Side-chain changes in a minibinder against a DUF7678 domain-containing protein

The target was a DUF7678 domain-containing protein, possibly a single domain of it.

Target sequence: MWHEGTIGVPNDNGKYTVVHYWVKAYDEGSQYGIEGGRISKLTLKVEGKVIYNYDRGEDVPPQNEAAEMALAILMHEYN

Starting binder sequence: QGGLSEELRAEIRRAIRRHRRFRRRLRRLLRRMIRKIRERLGGSAEGRAAIREVRRQFYRLMIRAGLSLVRYLRRRAAAAAQ

Predicted structure:
């Protein structure tokens, strides 16, 4: 159950940053999900650079505010 | 318990709490961004336009989150009725 897309998040230049995401979410939470939730894998990229990666654990923690916002939105939507 | 189990009620409460926490986090980030824009651009026309755009983008994200919560609650209600 993979979902792919983009999220435009505000930045401090008065514009937005396009964050690309790939999320794998199951129907129920588990010990492998973010905070015991449904998301087992999540990758966030900006202009090809990984700014967050979770694969049954945080491999790359949120690198900036764009990652923090996109992560919060995707956890709210999928987790 | 009418059409709702205690498990489902607990799930709904958790979803609402996550949504409120999400809104608070986004609101804090919005205020920080507006402050940074004002420090750099002041009350200039460019500054006012940038702030309007940031507020519009945050409003869009809040609507997206609200629709996502409603969609989740509808799916759970439908599943509980089966």
């Amino acid at each position: 159950m993979w979902h792919e897309g983009t999220i435009g998040v505000p930045n401090d230049n008065g514009k937005y940053t396009v964050v690309h995401y790939w999320v794998k979410a199951y129907d129920e939470g588990s010990q492998y999900g973010i905070e015991g939730g449904r998301i087992s894998k999540l990758t966030l990229k900006v202009e090809g650079k990984v700014i967050y990666n979770y694969d049954r654990g945080e491999d790359v923690p949120p690198q900036n505010e764009a990652a923090e916002m996109a992560l919060a939105i995707l956890m709210h939507e999928y987790n | 318990q009418g059409g709702l189990s205690e498990e489902l009620r607990a799930e709904i409460r958790r979803a609402i709490r996550r949504h409120r926490r999400f809104r608070r986090r986004l609101r804090r980030l919005l205020r920080r961004m507006i402050r940074k824009i004002r420090e750099r651009l002041g009350g200039s026309a460019e500054g006012r336009a940038a702030i309007r755009e940031v507020r519009r983008q945050f409003y869009r994200l809040m609507i997206r989150a609200g629709l996502s919560l409603v969609r989740y609650l509808r799916r759970r209600a439908a599943a509980a009725a089966q």

All structures and outcomes described here were computed, and none was measured in an experiment.

The first variant, E53Q/F58V, likely diminished binding relative to the starting design, according to the model. The binder's Phe58 had rested against target Pro10 and Met69, while its Glu53 only grazed target Gly14. The variant could not be placed reliably, so its contacts were unknown. Valine may have been too short to fill that hydrophobic space, but the two changes were not tested separately. The starting design remained the current lead.

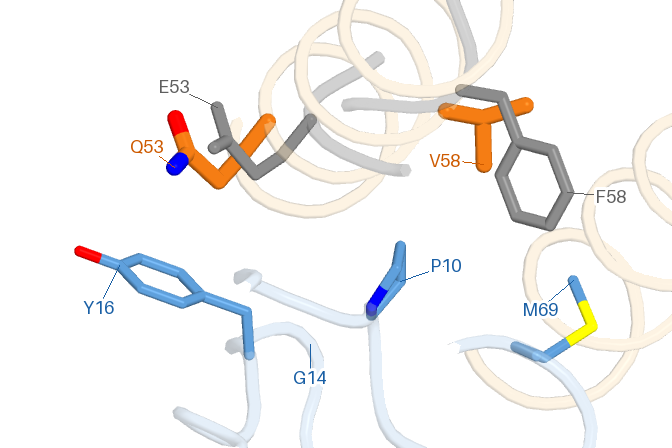
F58V and E53Q near target Pro10, Gly14, Tyr16 and Met69, with old side chains in gray, new ones in orange and target residues in blue. Here and below, any dashes link polar atoms that lie close in one sampled model; a bond that most other predictions lack is treated as absent in the text.

Predicted binding deteriorated after L26P. Leu26, in the binder's first helix, had made only marginal contact with target Met69, and the proline variant gave no dependable complex. Proline lacks a backbone amide hydrogen and tends to kink helices, so a distorted helix was a likelier cause than the loss of so light a contact. The change was dropped.

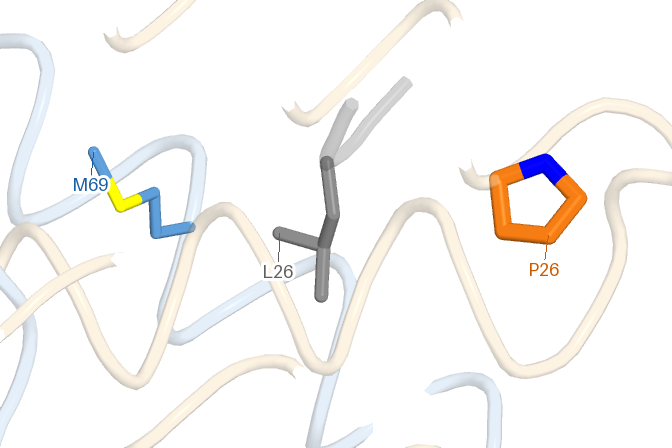
L26P beside target Met69, with the variant overlaid on the earlier design's pose.

After R32Y/R40K, the computed affinity was far lower. In the current lead, Arg32 lay against target Glu65 and formed a salt bridge with it, and Arg40 hydrogen-bonded to the backbone of target Asp12. The model found no convincing arrangement for the variant, which was set aside. Tyrosine removed a positive charge beside an acidic residue, and lysine has less reach than arginine, so either change could have contributed.

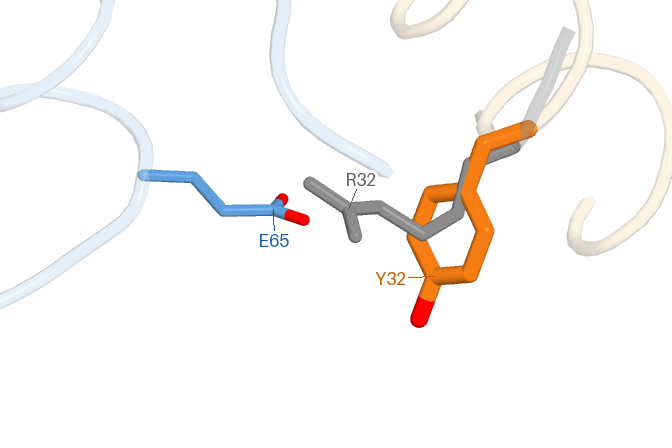
R32Y beside target Glu65, with the variant superimposed on the earlier design's pose.

R64K/S68T was expected to leave affinity about where it was. On the binder's second helix, Arg64 had formed a salt bridge with target Glu77, which Lys64 scarcely reached. Binder Thr68, however, settled against target His76, where serine had only brushed His76 and Glu77. The loss and gain may have offset each other, or both may have mattered little. Neither change was kept.

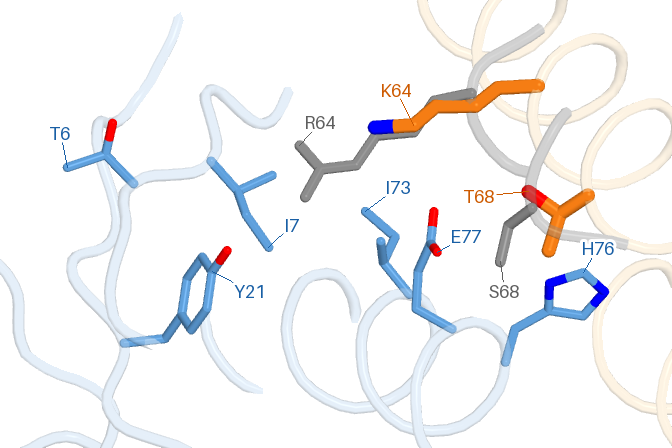
R64K and S68T with nearby target residues, including Ile73, His76 and Glu77.

Y72K likely made the design a far tighter binder than the current lead. The binder's Tyr72 had no consistent partner, whereas Lys72 formed a salt bridge with target Glu77 and hydrogen bonds to the backbone of His76 and Glu77. A flexible, positive side chain plausibly suited this helix end, where an acidic group and backbone carbonyls lay close together. Elsewhere, binder Gln57 gained a hydrogen bond to the backbone of target Gly14, and binder Arg64 lost its bridge to Glu77. This variant became the current lead.

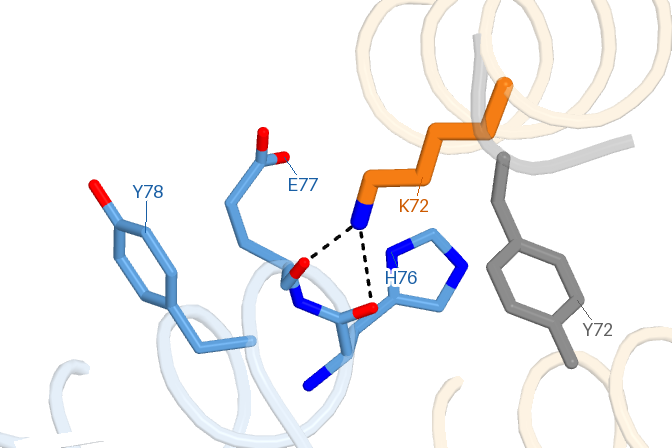
Y72K near target His76, Glu77 and Tyr78.

The model indicated that R32K/L61Y likely weakened binding. Binder Lys32 kept arginine's contact with target Glu65 and its salt bridge to Glu68, and added a bridge to Glu65. Binder Leu61 had sat against target Pro10 and Ile73; tyrosine kept Ile73, traded Pro10 for Met69 and hydrogen-bonded to the backbone of target Gly8. The binder's Gln57 gained a hydrogen bond to target Tyr16 but lost the one to Gly14, while its Glu53 and Met33 came away from target Gly14 and Met69, respectively. The bulky ring may have displaced its neighbours, although it was not tested alone. Both changes were discarded.

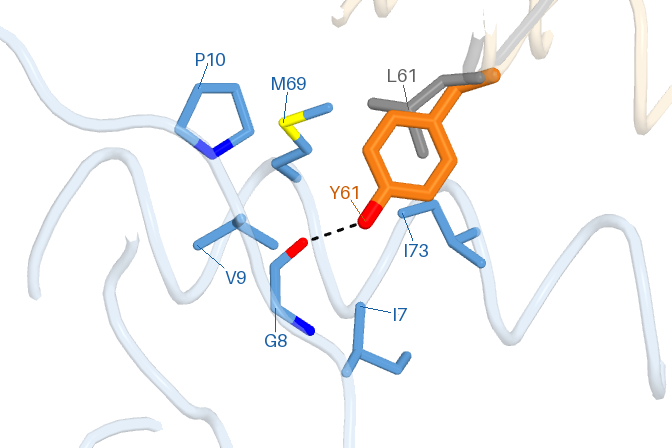
L61Y among target Ile7, Gly8, Val9, Pro10, Met69 and Ile73.

Modelled binding improved after R18L/M33F. Binder Leu18 rested on target Asn79, which arginine had hardly touched. Binder Phe33 retained methionine's contacts with target Pro10, Asn11, Asp12 and Met69 and extended to Glu65. The binder's Arg14 also gained a hydrogen bond to the backbone of Asn79 and came against target Arg38, despite their like charges. Fuller packing at either changed site could have explained the gain, and both changes were carried forward.

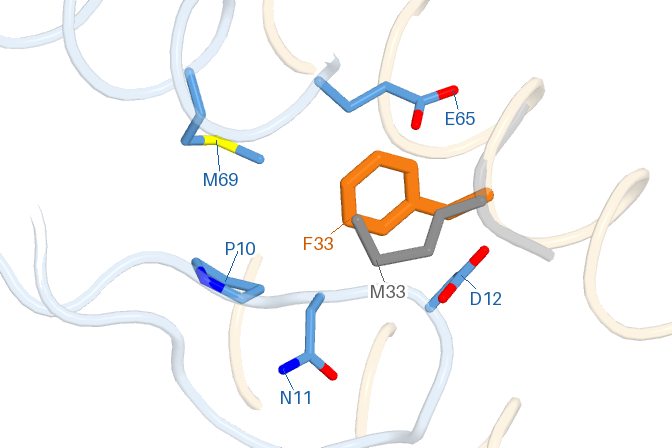
M33F with target Pro10, Asn11, Asp12, Glu65 and Met69.

With F22V/L29A/R40M/E53D, the predicted affinity was much lower. In the current lead, Phe22 covered target Ala72, Ile73 and His76, and Leu29 lay on target Glu68 and Met69. Binder Arg40 made a salt bridge to target Asp12 and hydrogen bonds to its backbone and to Asn13, while binder Glu53 touched target Gly14. No trustworthy pose emerged for the variant, and it was not kept. Shrinking two hydrophobic side chains while removing a charged anchor probably stripped away too much, though the share of each change was unknown.

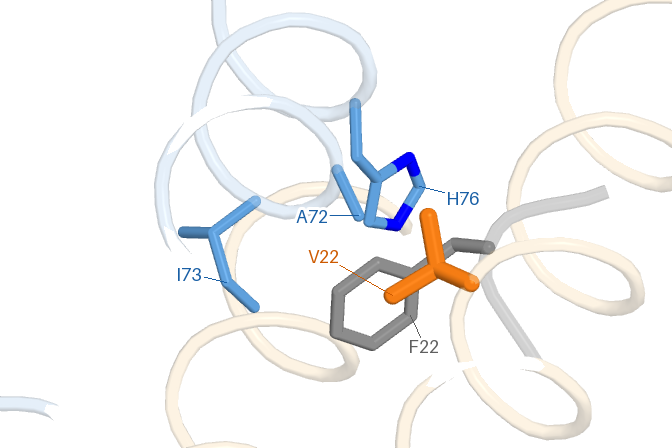
F22V near target Ala72, Ile73 and His76.

L26M/F58I was expected to raise affinity for the target. Binder Met26 packed against target Met69, which leucine had only skimmed, and binder Ile58 preserved phenylalanine's contacts with target Pro10 and Met69. The binder also gained a hydrogen bond from Arg60 to target Tyr16 and a contact from Ala65 to target His76, while its Lys36 stopped packing against target Glu65. Methionine's longer reach may have helped, and position 58 evidently did not require an aromatic ring. The pair entered the current lead.

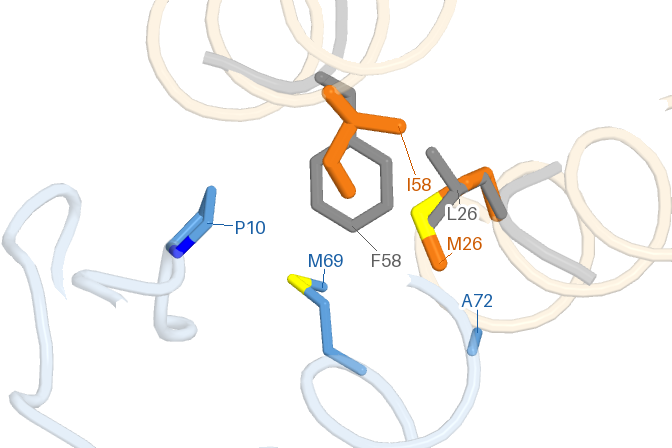
F58I and L26M near target Pro10, Met69 and Ala72.

F33M/K72R likely produced a looser binder than the current lead. Back at binder position 33, methionine held target Asn11 and Asp12 but lacked the ring's contacts with Pro10, Glu65 and Met69. Binder Arg72 only grazed target His76 and Glu77, losing lysine's hydrogen bond to the Glu77 backbone. Either loss could have been responsible, and renewed packing of binder Lys36 on Glu65 apparently did not compensate. The current lead was retained.

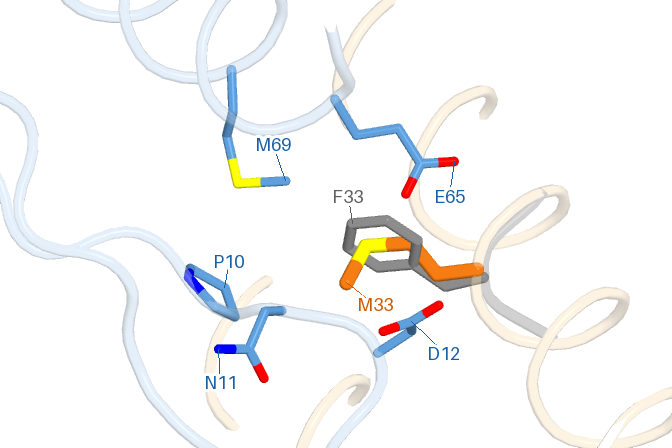
F33M with target Pro10, Asn11, Asp12, Glu65 and Met69.

By the model's account, L29I/F33M likely had little effect on binding. Binder Ile29 met target Glu65, Glu68 and Met69, just as leucine had. This time binder Met33 kept target Asn11, Glu65 and Met69 while giving up Pro10 and Asp12, and binder Arg32 lost its salt bridge to Glu65. The tolerance of methionine here suggested that K72R had been the costlier change in the previous variant. Neither change was adopted.

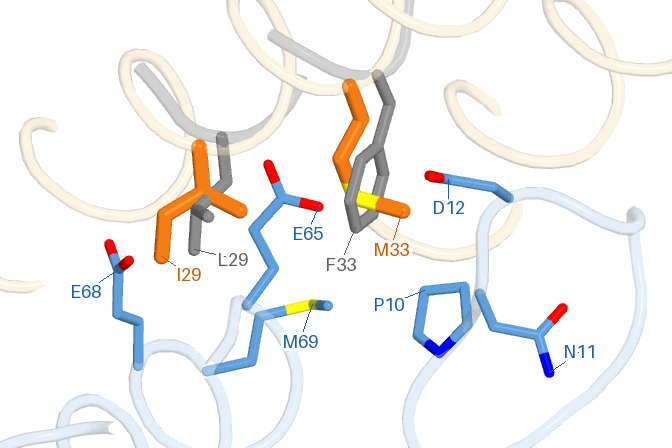
F33M and L29I near target Pro10, Asn11, Asp12, Glu65, Glu68 and Met69.

Computed binding remained comparable after L29I alone. Isoleucine again reproduced leucine's contacts with target Glu65, Glu68 and Met69. Binder Arg25 and Ile37 came away from target Met75 and Asp12, respectively, and binder Arg40 lost its hydrogen bond to target Asn13, all without evident cost. Since the outcome was similar with or without F33M, phenylalanine seemed to offer little over methionine in this setting. Leu29 stayed in the current lead.

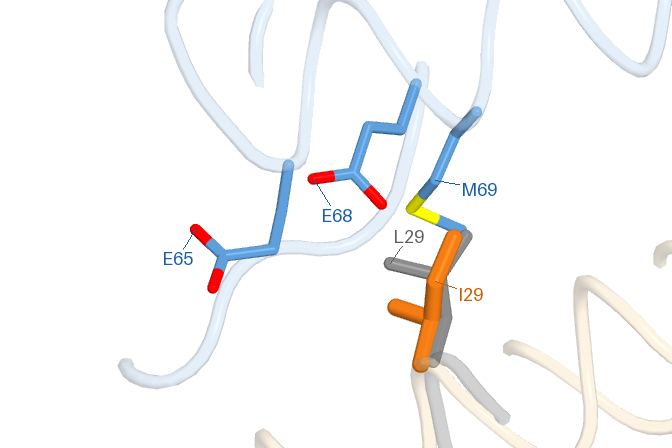
L29I beside target Glu65, Glu68 and Met69.

After L29R/R32N, the modelled affinity was far lower. The binder's Leu29 had lain across target Glu65, Glu68 and Met69, and its Arg32 had bridged both glutamates. The variant could not be positioned with confidence and was dropped. Arginine at 29 might have seemed suited to the acidic surroundings, but it probably fitted poorly against Met69, while the short, neutral asparagine at 32 could form no salt bridge. These effects were not separated.

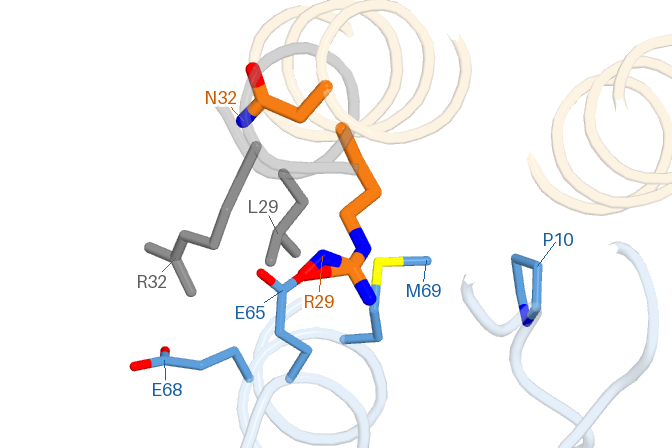
L29R and R32N near target Pro10, Glu65, Glu68 and Met69.

R32K/A50L/E53K/L61I was expected to increase affinity. Binder Leu50 reached target Asn13, where alanine had made no lasting contact, and binder Lys53 added a backbone hydrogen bond to the existing contact with target Gly14. Binder Ile61 matched leucine's contacts with target Pro10 and Ile73. Binder Lys32 still lay on target Glu65 but bridged only Glu68, and the links from binder Arg60 and Ala65 to target Tyr16 and His76 disappeared. The new contacts pointed to a better hold around Asn13 and Gly14, although no single change could be credited. All four were carried forward.

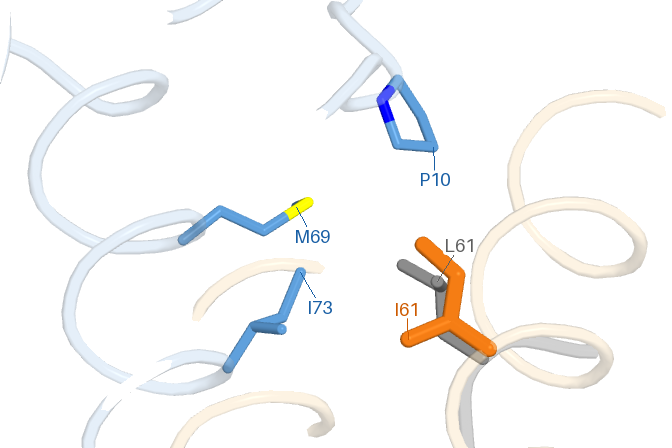
L61I near target Pro10, Met69 and Ile73.

G3N/I63R likely made the binder neither tighter nor looser than the current lead. Position 3 lay in a binder loop and position 63 in its second helix, and neither engaged the target steadily before or after, which fitted the outcome. The changes were not kept.

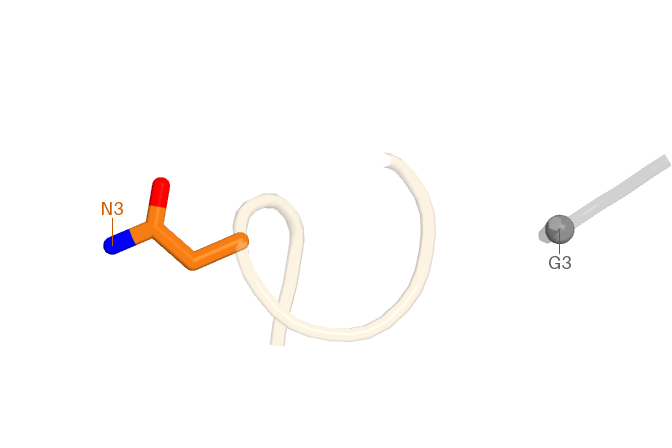
G3N, with the old binder overlaid on the new pose and no target residue near enough to draw.

From what the model showed, R25N/L50Q/V54Y/R60V likely diminished binding greatly. Binder Arg25 had formed a salt bridge with target Glu35 and lain along Ala72 and Met75, whereas asparagine merely brushed Ala72. Binder Gln50 gave up leucine's contact with target Asn13 and only grazed Asp12. Binder Tyr54 pressed on target Pro10 and Asn11, where valine had lightly touched Asn11 and Gly14; position 60 had no stable contact either way. The binder's Phe33 lost target Pro10 and Met69 and its Arg40 lost the bridge to Asp12, although its Arg28 gained one to target Glu68. Both the shortened side chain at 25 and crowding by tyrosine were plausible causes, and the variant was discarded.

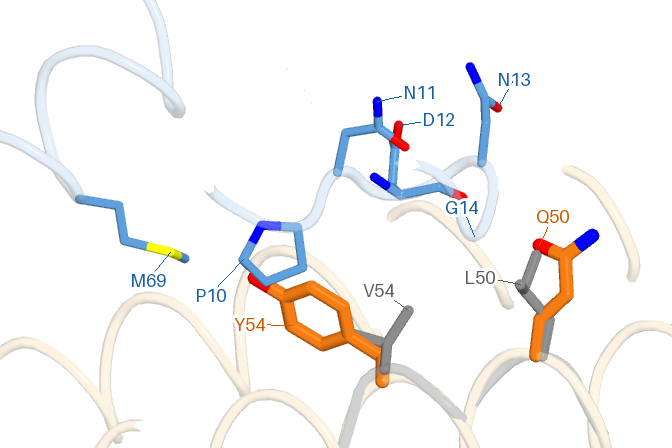
V54Y and L50Q near target Pro10, Asn11, Asp12, Asn13, Gly14 and Met69.

The best design overall carried R18L/L26M/R32K/M33F/A50L/E53K/F58I/L61I/Y72K. It was predicted to bind far better than the starting design, with a confidently modelled interface.

Final binder sequence: QGGLSEELRAEIRRAIRLHRRFRRRMRRLLRKFIRKIRERLGGSAEGRALIRKVRRQIYRIMIRAGLSLVRKLRRRAAAAAQ

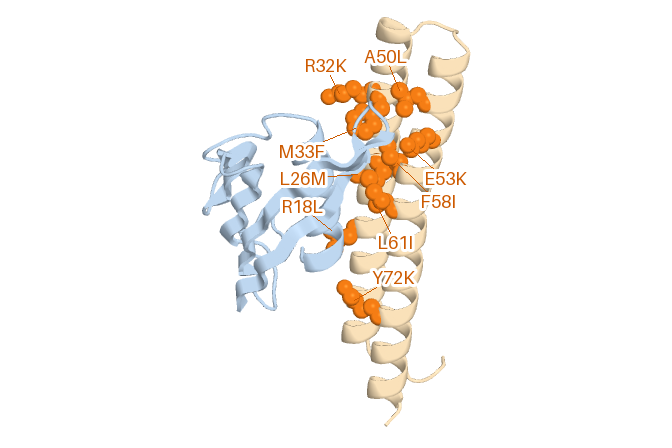
The whole final complex, with the target in pale blue, the binder in pale orange and side chains that differ from the start as orange spheres.

Taken together, the predictions favored a hydrophobic binder face over target Pro10, Met69, Ala72 and Ile73. The first helix supplied Phe22, Met26, leucine or isoleucine at 29 and phenylalanine or methionine at 33, and the second supplied Ile58 and Ile61. At the edges, binder Leu18 and His19 met target Asn79 and His76, while binder Leu50, Lys53 and Gln57 held the target stretch from Asn13 to Tyr16.

Around that face, the predictions favored long, positive side chains: binder Arg21 and Arg25 for target Glu35, lysine or arginine at 32 and Lys36 for target Glu68 and Glu65, and Arg40 for target Asp12. Lysine at binder position 72 gave the only gain traced to a single change, although its contact with target Glu77 was no longer a steady part of the final interface. The predictions argued against proline within the first helix. On the weaker evidence of combined changes, they also disfavored small side chains at binder positions 22, 29 and 58, arginine at 29 or 72, tyrosine at 54 or 61, and removal of the positive charge at 25, 32 or 40.